A binder for this site on a STAS domain-containing protein from Pseudomonadota faces a problem of mixed chemistry. Exposed leucines, isoleucines and a tryptophan offer greasy surface, but they lie among serines, asparagines and arginines. Covering the first group means displacing water from the second, whose hydrogen bonds then need replacing.

The target sequence is: MQIKTDDYDITFDATTHVIICKGSLLLSGSDEYAPLLELMNQAAEQPIEELTLDVRGLEFLNSSGINTMTKFVINVRNKKNLQLAVIGYEQVPWQVRLLKNLQRLMPTLTLQLE

The starting design, an 84-residue minibinder, is: QPLSEDRLDRLSPEVQEEIIDFLEELLDVAEEIDPFADIPANELMDEFFDELFDRAETEEEVVELIPRQRRRLRELERRYRRSQ

The predicted pose of the binder on its target:
């Protein structure tokens, strides 16, 4: 599953069970983010025990994007049988802030800061 | 290295859902204020979780915090709308 434009690339790798986010996510609200949220939620519906969200390749993520990521994590939390790992860069302050808050929301989430 | 000082999952399920409901409201307001900036959403989430885990010592105090946080969120939303 993939949504790719000149500005961003969101891919679910079914072999590794990784959602890889690259580029700049600056879409104008929830309606434009709905396909990305659907891709991420479909990845969470796969017959897998662990899912990874890798945001290291994101340069920018706006407030609607943060809302979308949070809705995704709420969905995963509600499944209760799916482990979630998130990967970000420790030197990118907005990534660290987001991922730590997502872990506050879902305490069982594994956080990797590289 | 484990992250954790206070954990949402240590609260009753009912209180957890109240917190999640408020978080969704908070992020909807953040999206309205500046749909292209990451800072309002991250800042509002930081401030909410810090208030929740640093100031509330009991589950009752958590429950009492939510209406106060909702009033603050409504005031922020009103100030934004007046500046439009």
């Amino acid at each position: 599953m993939q949504i790719k434009t000149d500005d961003y690339d969101i891919t679910f790798d079914a072999t590794t069970h990784v959602i890889i986010c690259k580029g700049s996510l600056l879409l104008s609200g929830s309606d434009e983010y709905a396909p990305l949220l659907e891709l991420m939620n479909q990845a969470a519906e796969q017959p897998i025990e662990e899912l990874t969200l890798d945001v290291r390749g994101l340069e920018f993520l706006n407030s609607s994007g943060i809302n979308t990521m949070t809705k995704f994590v709420i969905n995963v939390r509600n499944k209760k049988n799916l482990q979630l790992a998130v990967i970000g860069y420790e030197q990118v302050p907005w990534q660290v802030r987001l991922l730590k808050n997502l872990q506050r929301l879902m305490p069982t989430l594994t956080l990797q800061l590289e | 290295q484990p992250l954790s000082e206070d954990r949402l999952d240590r609260l009753s399920p009912e209180v957890q859902e109240e917190i999640i409901d408020f978080l969704e409201e908070l992020l909807d307001v953040a999206e309205e204020i500046d749909p292209f900036a990451d800072i309002p959403a991250n800042e509002l989430m930081d401030e909410f979780f810090d208030e929740l885990f640093d100031r509330a010592e009991t589950e009752e105090e958590v429950v009492e915090l939510i209406p106060r946080q909702r009033r603050r969120l409504r005031e922020l939303e009103r100030r934004y709308r007046r500046s439009q």

All structures and binding changes here are a computational model's predictions, not observations. The binder meets the target through two helices and nearby loops. Mutations always refer to the binder, and each candidate is compared with the template, the best design up to that point.

E24I+N42F+F49R is a far poorer predicted binder. In the template, binder E24 rests on target I74, binder N42 on target R97, and binder F49 on target N101, R104 and L105. The candidate has no reliable pose. An arginine beside target R104 could be repelled, but no mutation is isolated.

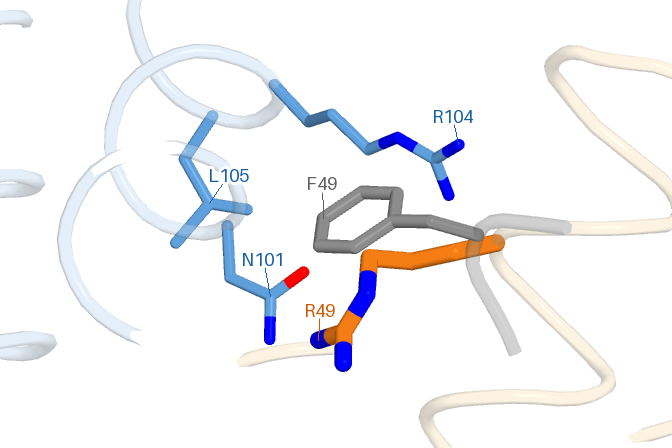
F49R near target N101, R104 and L105, with the old side chain gray, the new one orange and target residues blue. These views use one predicted model apiece and draw its polar contacts as dashes; the description keeps to bonds found in a majority of the models.

I20M is expected to hurt. Methionine reaches the same target residues as isoleucine, I74, R77 and L105, but binder L23 loses its hold on target T70 and L105. The longer side chain may disturb its neighbor's packing.

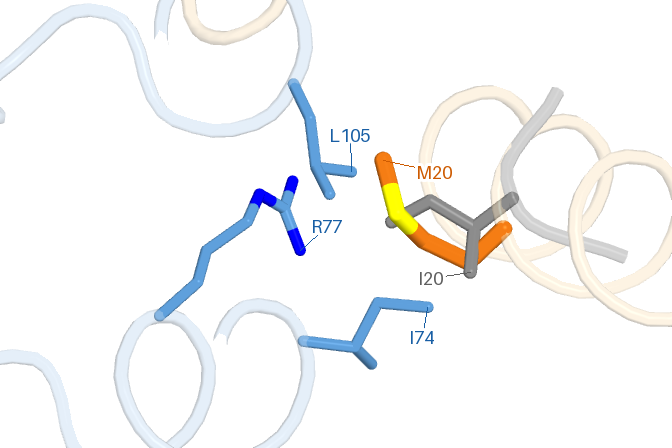
I20M with target I74, R77 and L105.

D38N leaves predicted binding about level and is not kept. The aspartate, in helix 2, only grazes the target, whereas asparagine hydrogen-bonds to the backbone of target L61 and lies against N62, I66 and W94. Closer contact alone brings no clear gain.

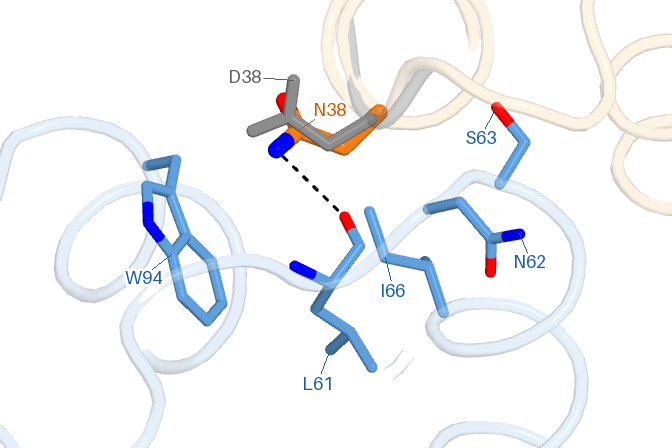
D38N with target L61, N62, S63, I66 and W94.

M45I is computed to be strongly unfavorable. Both side chains touch target N101, and small contacts appear elsewhere, but helix 1 loosens: binder I20 leaves target L105, binder L23 leaves target T70, and binder D28 loses its hydrogen bond to target N67. A branched residue in helix 2 may alter how the helices sit together.

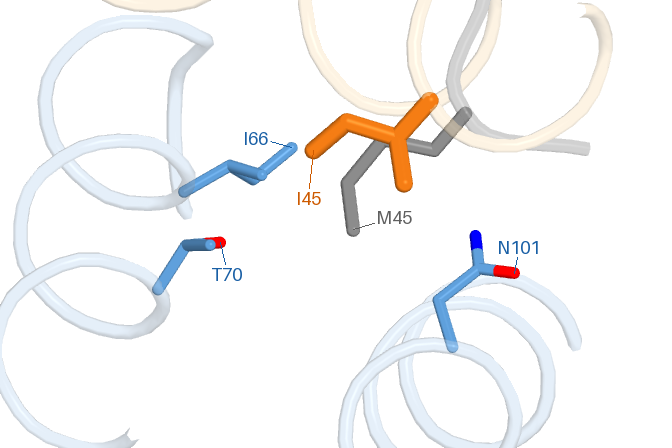
M45I with target I66, T70 and N101.

F36E+D38N+N42L is a better predicted binder and becomes the template. Binder position 36 gives up its packing on target S28 and now only brushes the surface, while binder N38 bonds to the target L61 backbone. Binder position 42, which touched only target R97, now also covers I66, W94 and L98. Leucine on this greasy patch is a plausible source of the gain, since D38N alone is neutral, but F36E or the combination could matter too.

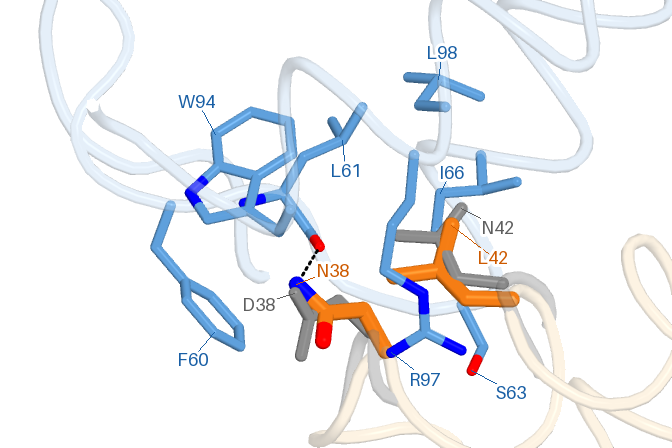
N42L and D38N with target F60, L61, I66, W94, R97 and L98.

L8R+E31L+L42F is much less likely to bind, by the model. The binder adopts a different pose. Its position 8 leaves target L105, position 31 trades hydrogen bonds with target S30, S64 and N67 for contact with R104, and position 42 moves to target I74. With so much rearranged, no single cause stands out.

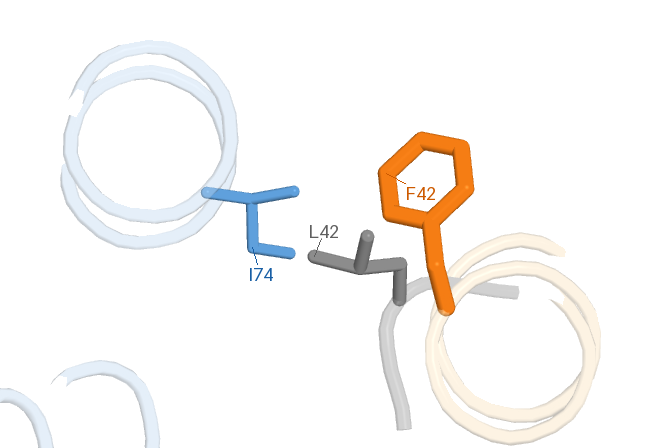
L42F near target I74, with the old binder laid onto the new pose.

L8K+P35A+E36M is expected to hurt badly. Binder L8 had rested on target L105, and binder P35 had made a backbone hydrogen bond to target N62. None of the new residues holds a steady contact, and binder A37 loses its bonds to target S63. Removing proline may relax a loop that needs a particular shape, though the other mutations could contribute.

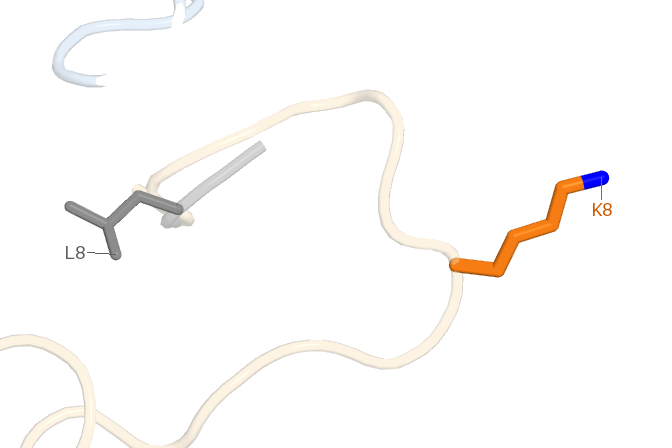
L8K, with the old binder laid onto the new pose and no target residue close enough to draw.

D34A is computed to be favorable and is carried forward. Alanine keeps the backbone hydrogen bond that aspartate made to target S63. Binder P35 gains a bond to that serine, while binder A37 gives one up but retains its backbone-to-backbone link. The contacts do little to explain the gain; the loop may settle more easily without the charge.

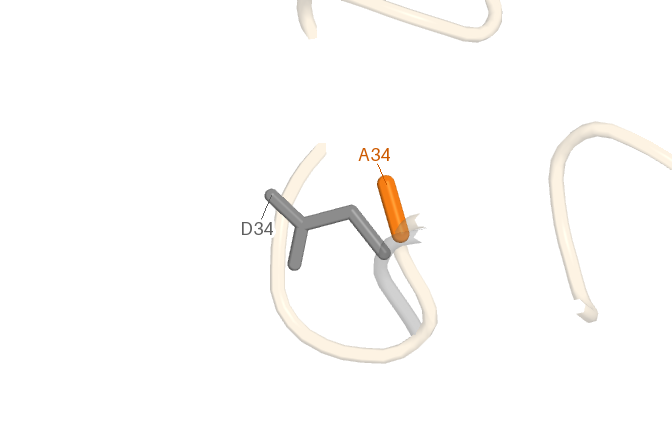
D34A, with no target residue close enough to draw.

I20M, applied to this newer template, is again a poorer predicted binder. Target I74, R77 and L105 remain its partners, and this time no other contact is lost. The repeated result suggests that compact isoleucine fits better than flexible methionine.

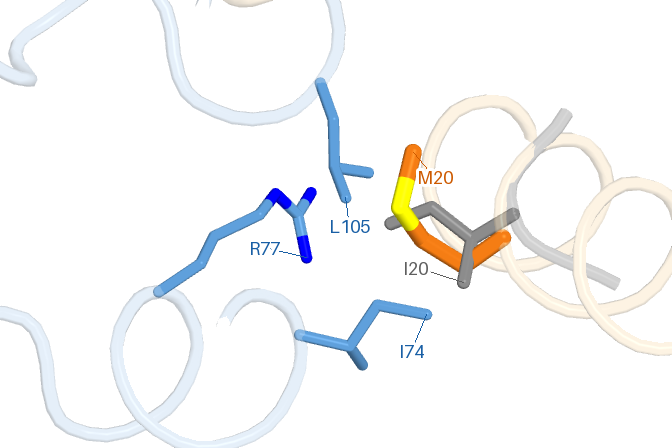
I20M beside target I74, R77 and L105.

N38L is far less likely to bind, by the model. Leucine reaches target I66 and W94 but abandons F60, N62 and the hydrogen bond to the L61 backbone. Binder D54 gains a salt bridge to target R104, while several other contacts lapse. Since aspartate is tolerated without that hydrogen bond, the likelier problem is a greasy side chain beside polar backbone.

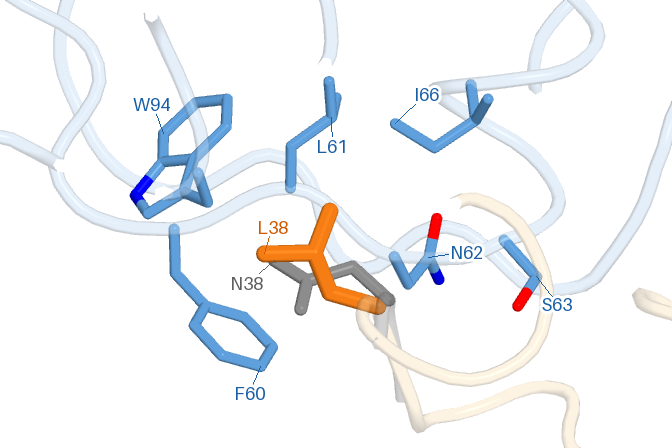
N38L with target F60, L61, N62, S63, I66 and W94.

E24L makes little predicted difference, and the template stands. Leucine keeps the glutamate's contact with target I74 and adds K71. This spot in helix 1 appears to accept either a charged or a nonpolar side chain.

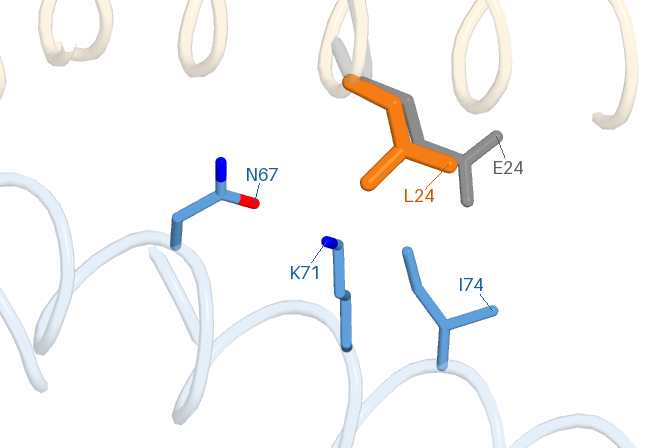
E24L with target N67, K71 and I74.

D46Y is computed to be highly unfavorable. The aspartate forms a salt bridge with target R97 and a hydrogen bond with N101, and with tyrosine the model finds no dependable pose. Lost charge pairing and added bulk are both reasonable explanations.

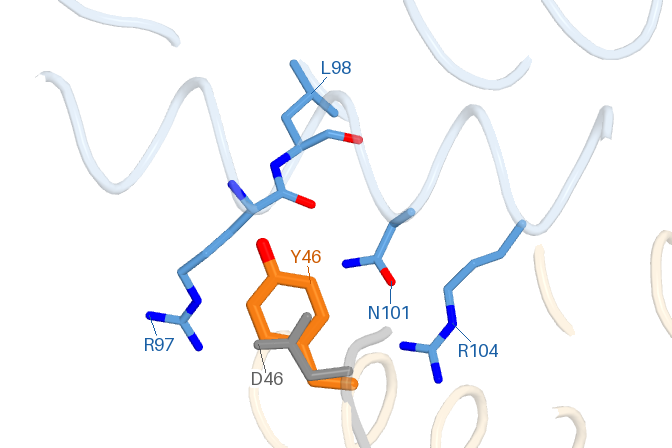
D46Y laid onto the earlier design's pose, with target R97, L98, N101 and R104.

E31D+N38S+L42E is a much poorer predicted binder. The shorter acid at binder position 31 keeps target S64 but loses S30 and N67, and binder S38 retains only target N62. Binder E42 forms a salt bridge with target R97 but uncovers I66, W94 and L98. The new ion pair apparently cannot repay the combined losses.

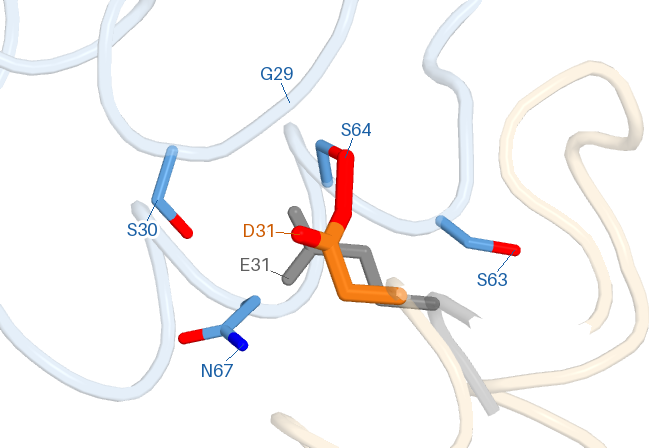
E31D with target G29, S30, S63, S64 and N67.

D9N+L23R+F49L is expected to hurt severely. In the template, binder D9 touches target P107, while binder L23 and F49 both rest on target L105. The candidate cannot be placed with confidence. A charge at one of those greasy contacts and a smaller side chain at the other may each play a part.

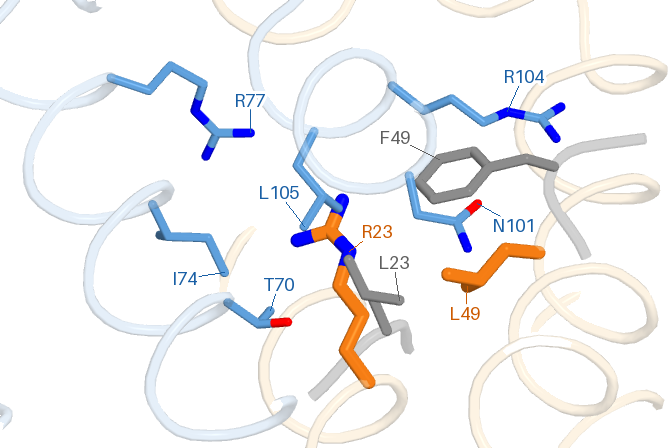
L23R and F49L with target T70, I74, R77, N101, R104 and L105.

Q16A+E31I+E43T is about as likely to bind as the template, by the model, and is set aside. Binder position 16 loses its hydrogen bond to target R77, and binder T43 gains one to target R97. Binder I31 replaces the glutamate's hydrogen bonds with packing on target S63, S64 and N67. Those bonds therefore seem dispensable, at least in this combination.

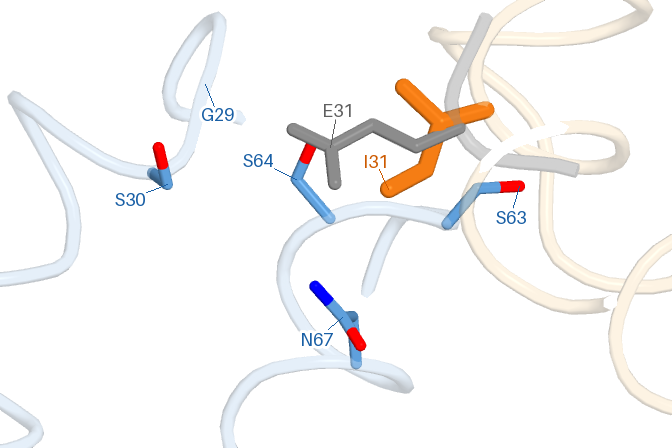
E31I with target G29, S30, S63, S64 and N67.

L8I is computed to be roughly neutral and is not adopted. Isoleucine stays on target L105 but lets go of P107, suggesting some latitude in the shape of this nonpolar loop residue.

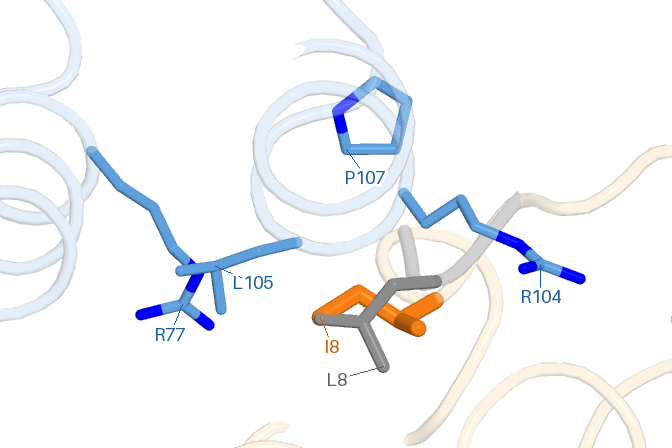
L8I with target R77, R104, L105 and P107.

E17L+L27K+E31M is strongly unfavorable in the computation, and no trustworthy pose emerges. In the template, binder E17 has no lasting contact, binder L27 lies on target N67 and T70, and binder E31 bonds to target S30, S64 and N67. Because position 31 can accept isoleucine, suspicion falls on burying lysine at 27, though that is not tested alone.

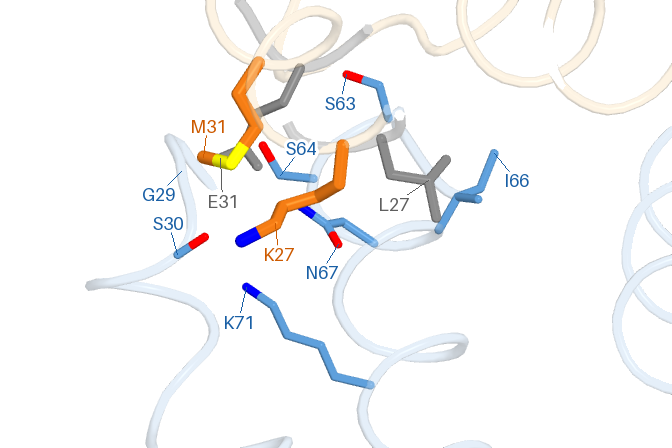
E31M and L27K laid onto the earlier design's pose, with target S30, S63, S64, I66, N67 and K71.

L23E+D28E+A34G is a far poorer predicted binder, also without a credible pose. It puts a charge where binder L23 covered target T70 and L105, lengthens the acid that bonded to target N67, and adds flexibility to the loop at target S63. Any of these could be responsible.

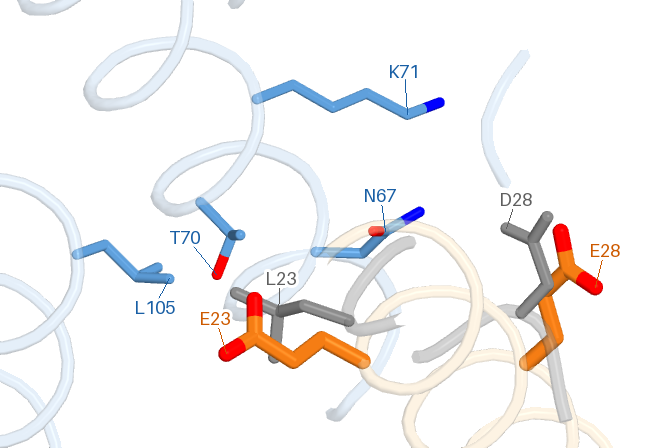
L23E and D28E with target N67, T70, K71 and L105.

The best design carries D34A+F36E+D38N+N42L. It is a better predicted binder than the start, and its interface is modelled with confidence.

Its sequence is: QPLSEDRLDRLSPEVQEEIIDFLEELLDVAEEIAPEANIPALELMDEFFDELFDRAETEEEVVELIPRQRRRLRELERRYRRSQ

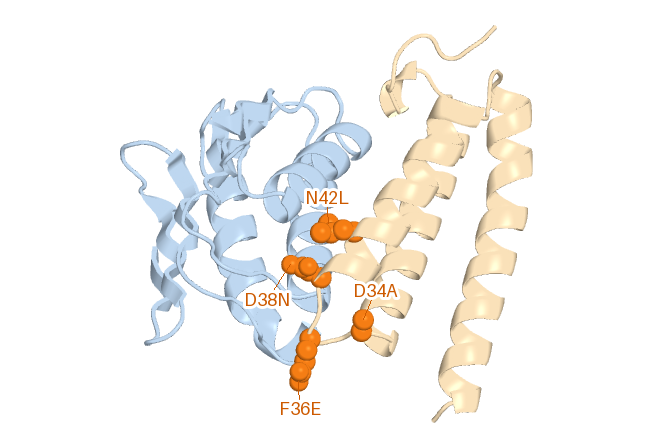
The whole final complex, with the target pale blue, the binder pale orange and side chains that differ from the start as orange spheres.

For this target, the predictions favor nonpolar binder side chains on the greasy patches: I20 and L23 around target T70, I74 and L105, L27 on target N67 and T70, F49 on target L105, and L42 over target I66, W94 and L98. The evidence for all but I20 comes from combined mutations. Shape appears to matter too, with isoleucine preferred to methionine at 20 and the reverse at 45.

The favored polar features are binder D46 paired with target R97 and N101, a small polar residue at binder position 38, and a loop containing A34 and P35 whose backbone bonds to target N62 and S63. Binder positions 8, 24 and 31 allow some variation. The predictions argue against leucine at 38 and tyrosine at 46 and, less directly, against charges at 23, 27, 42 or 49.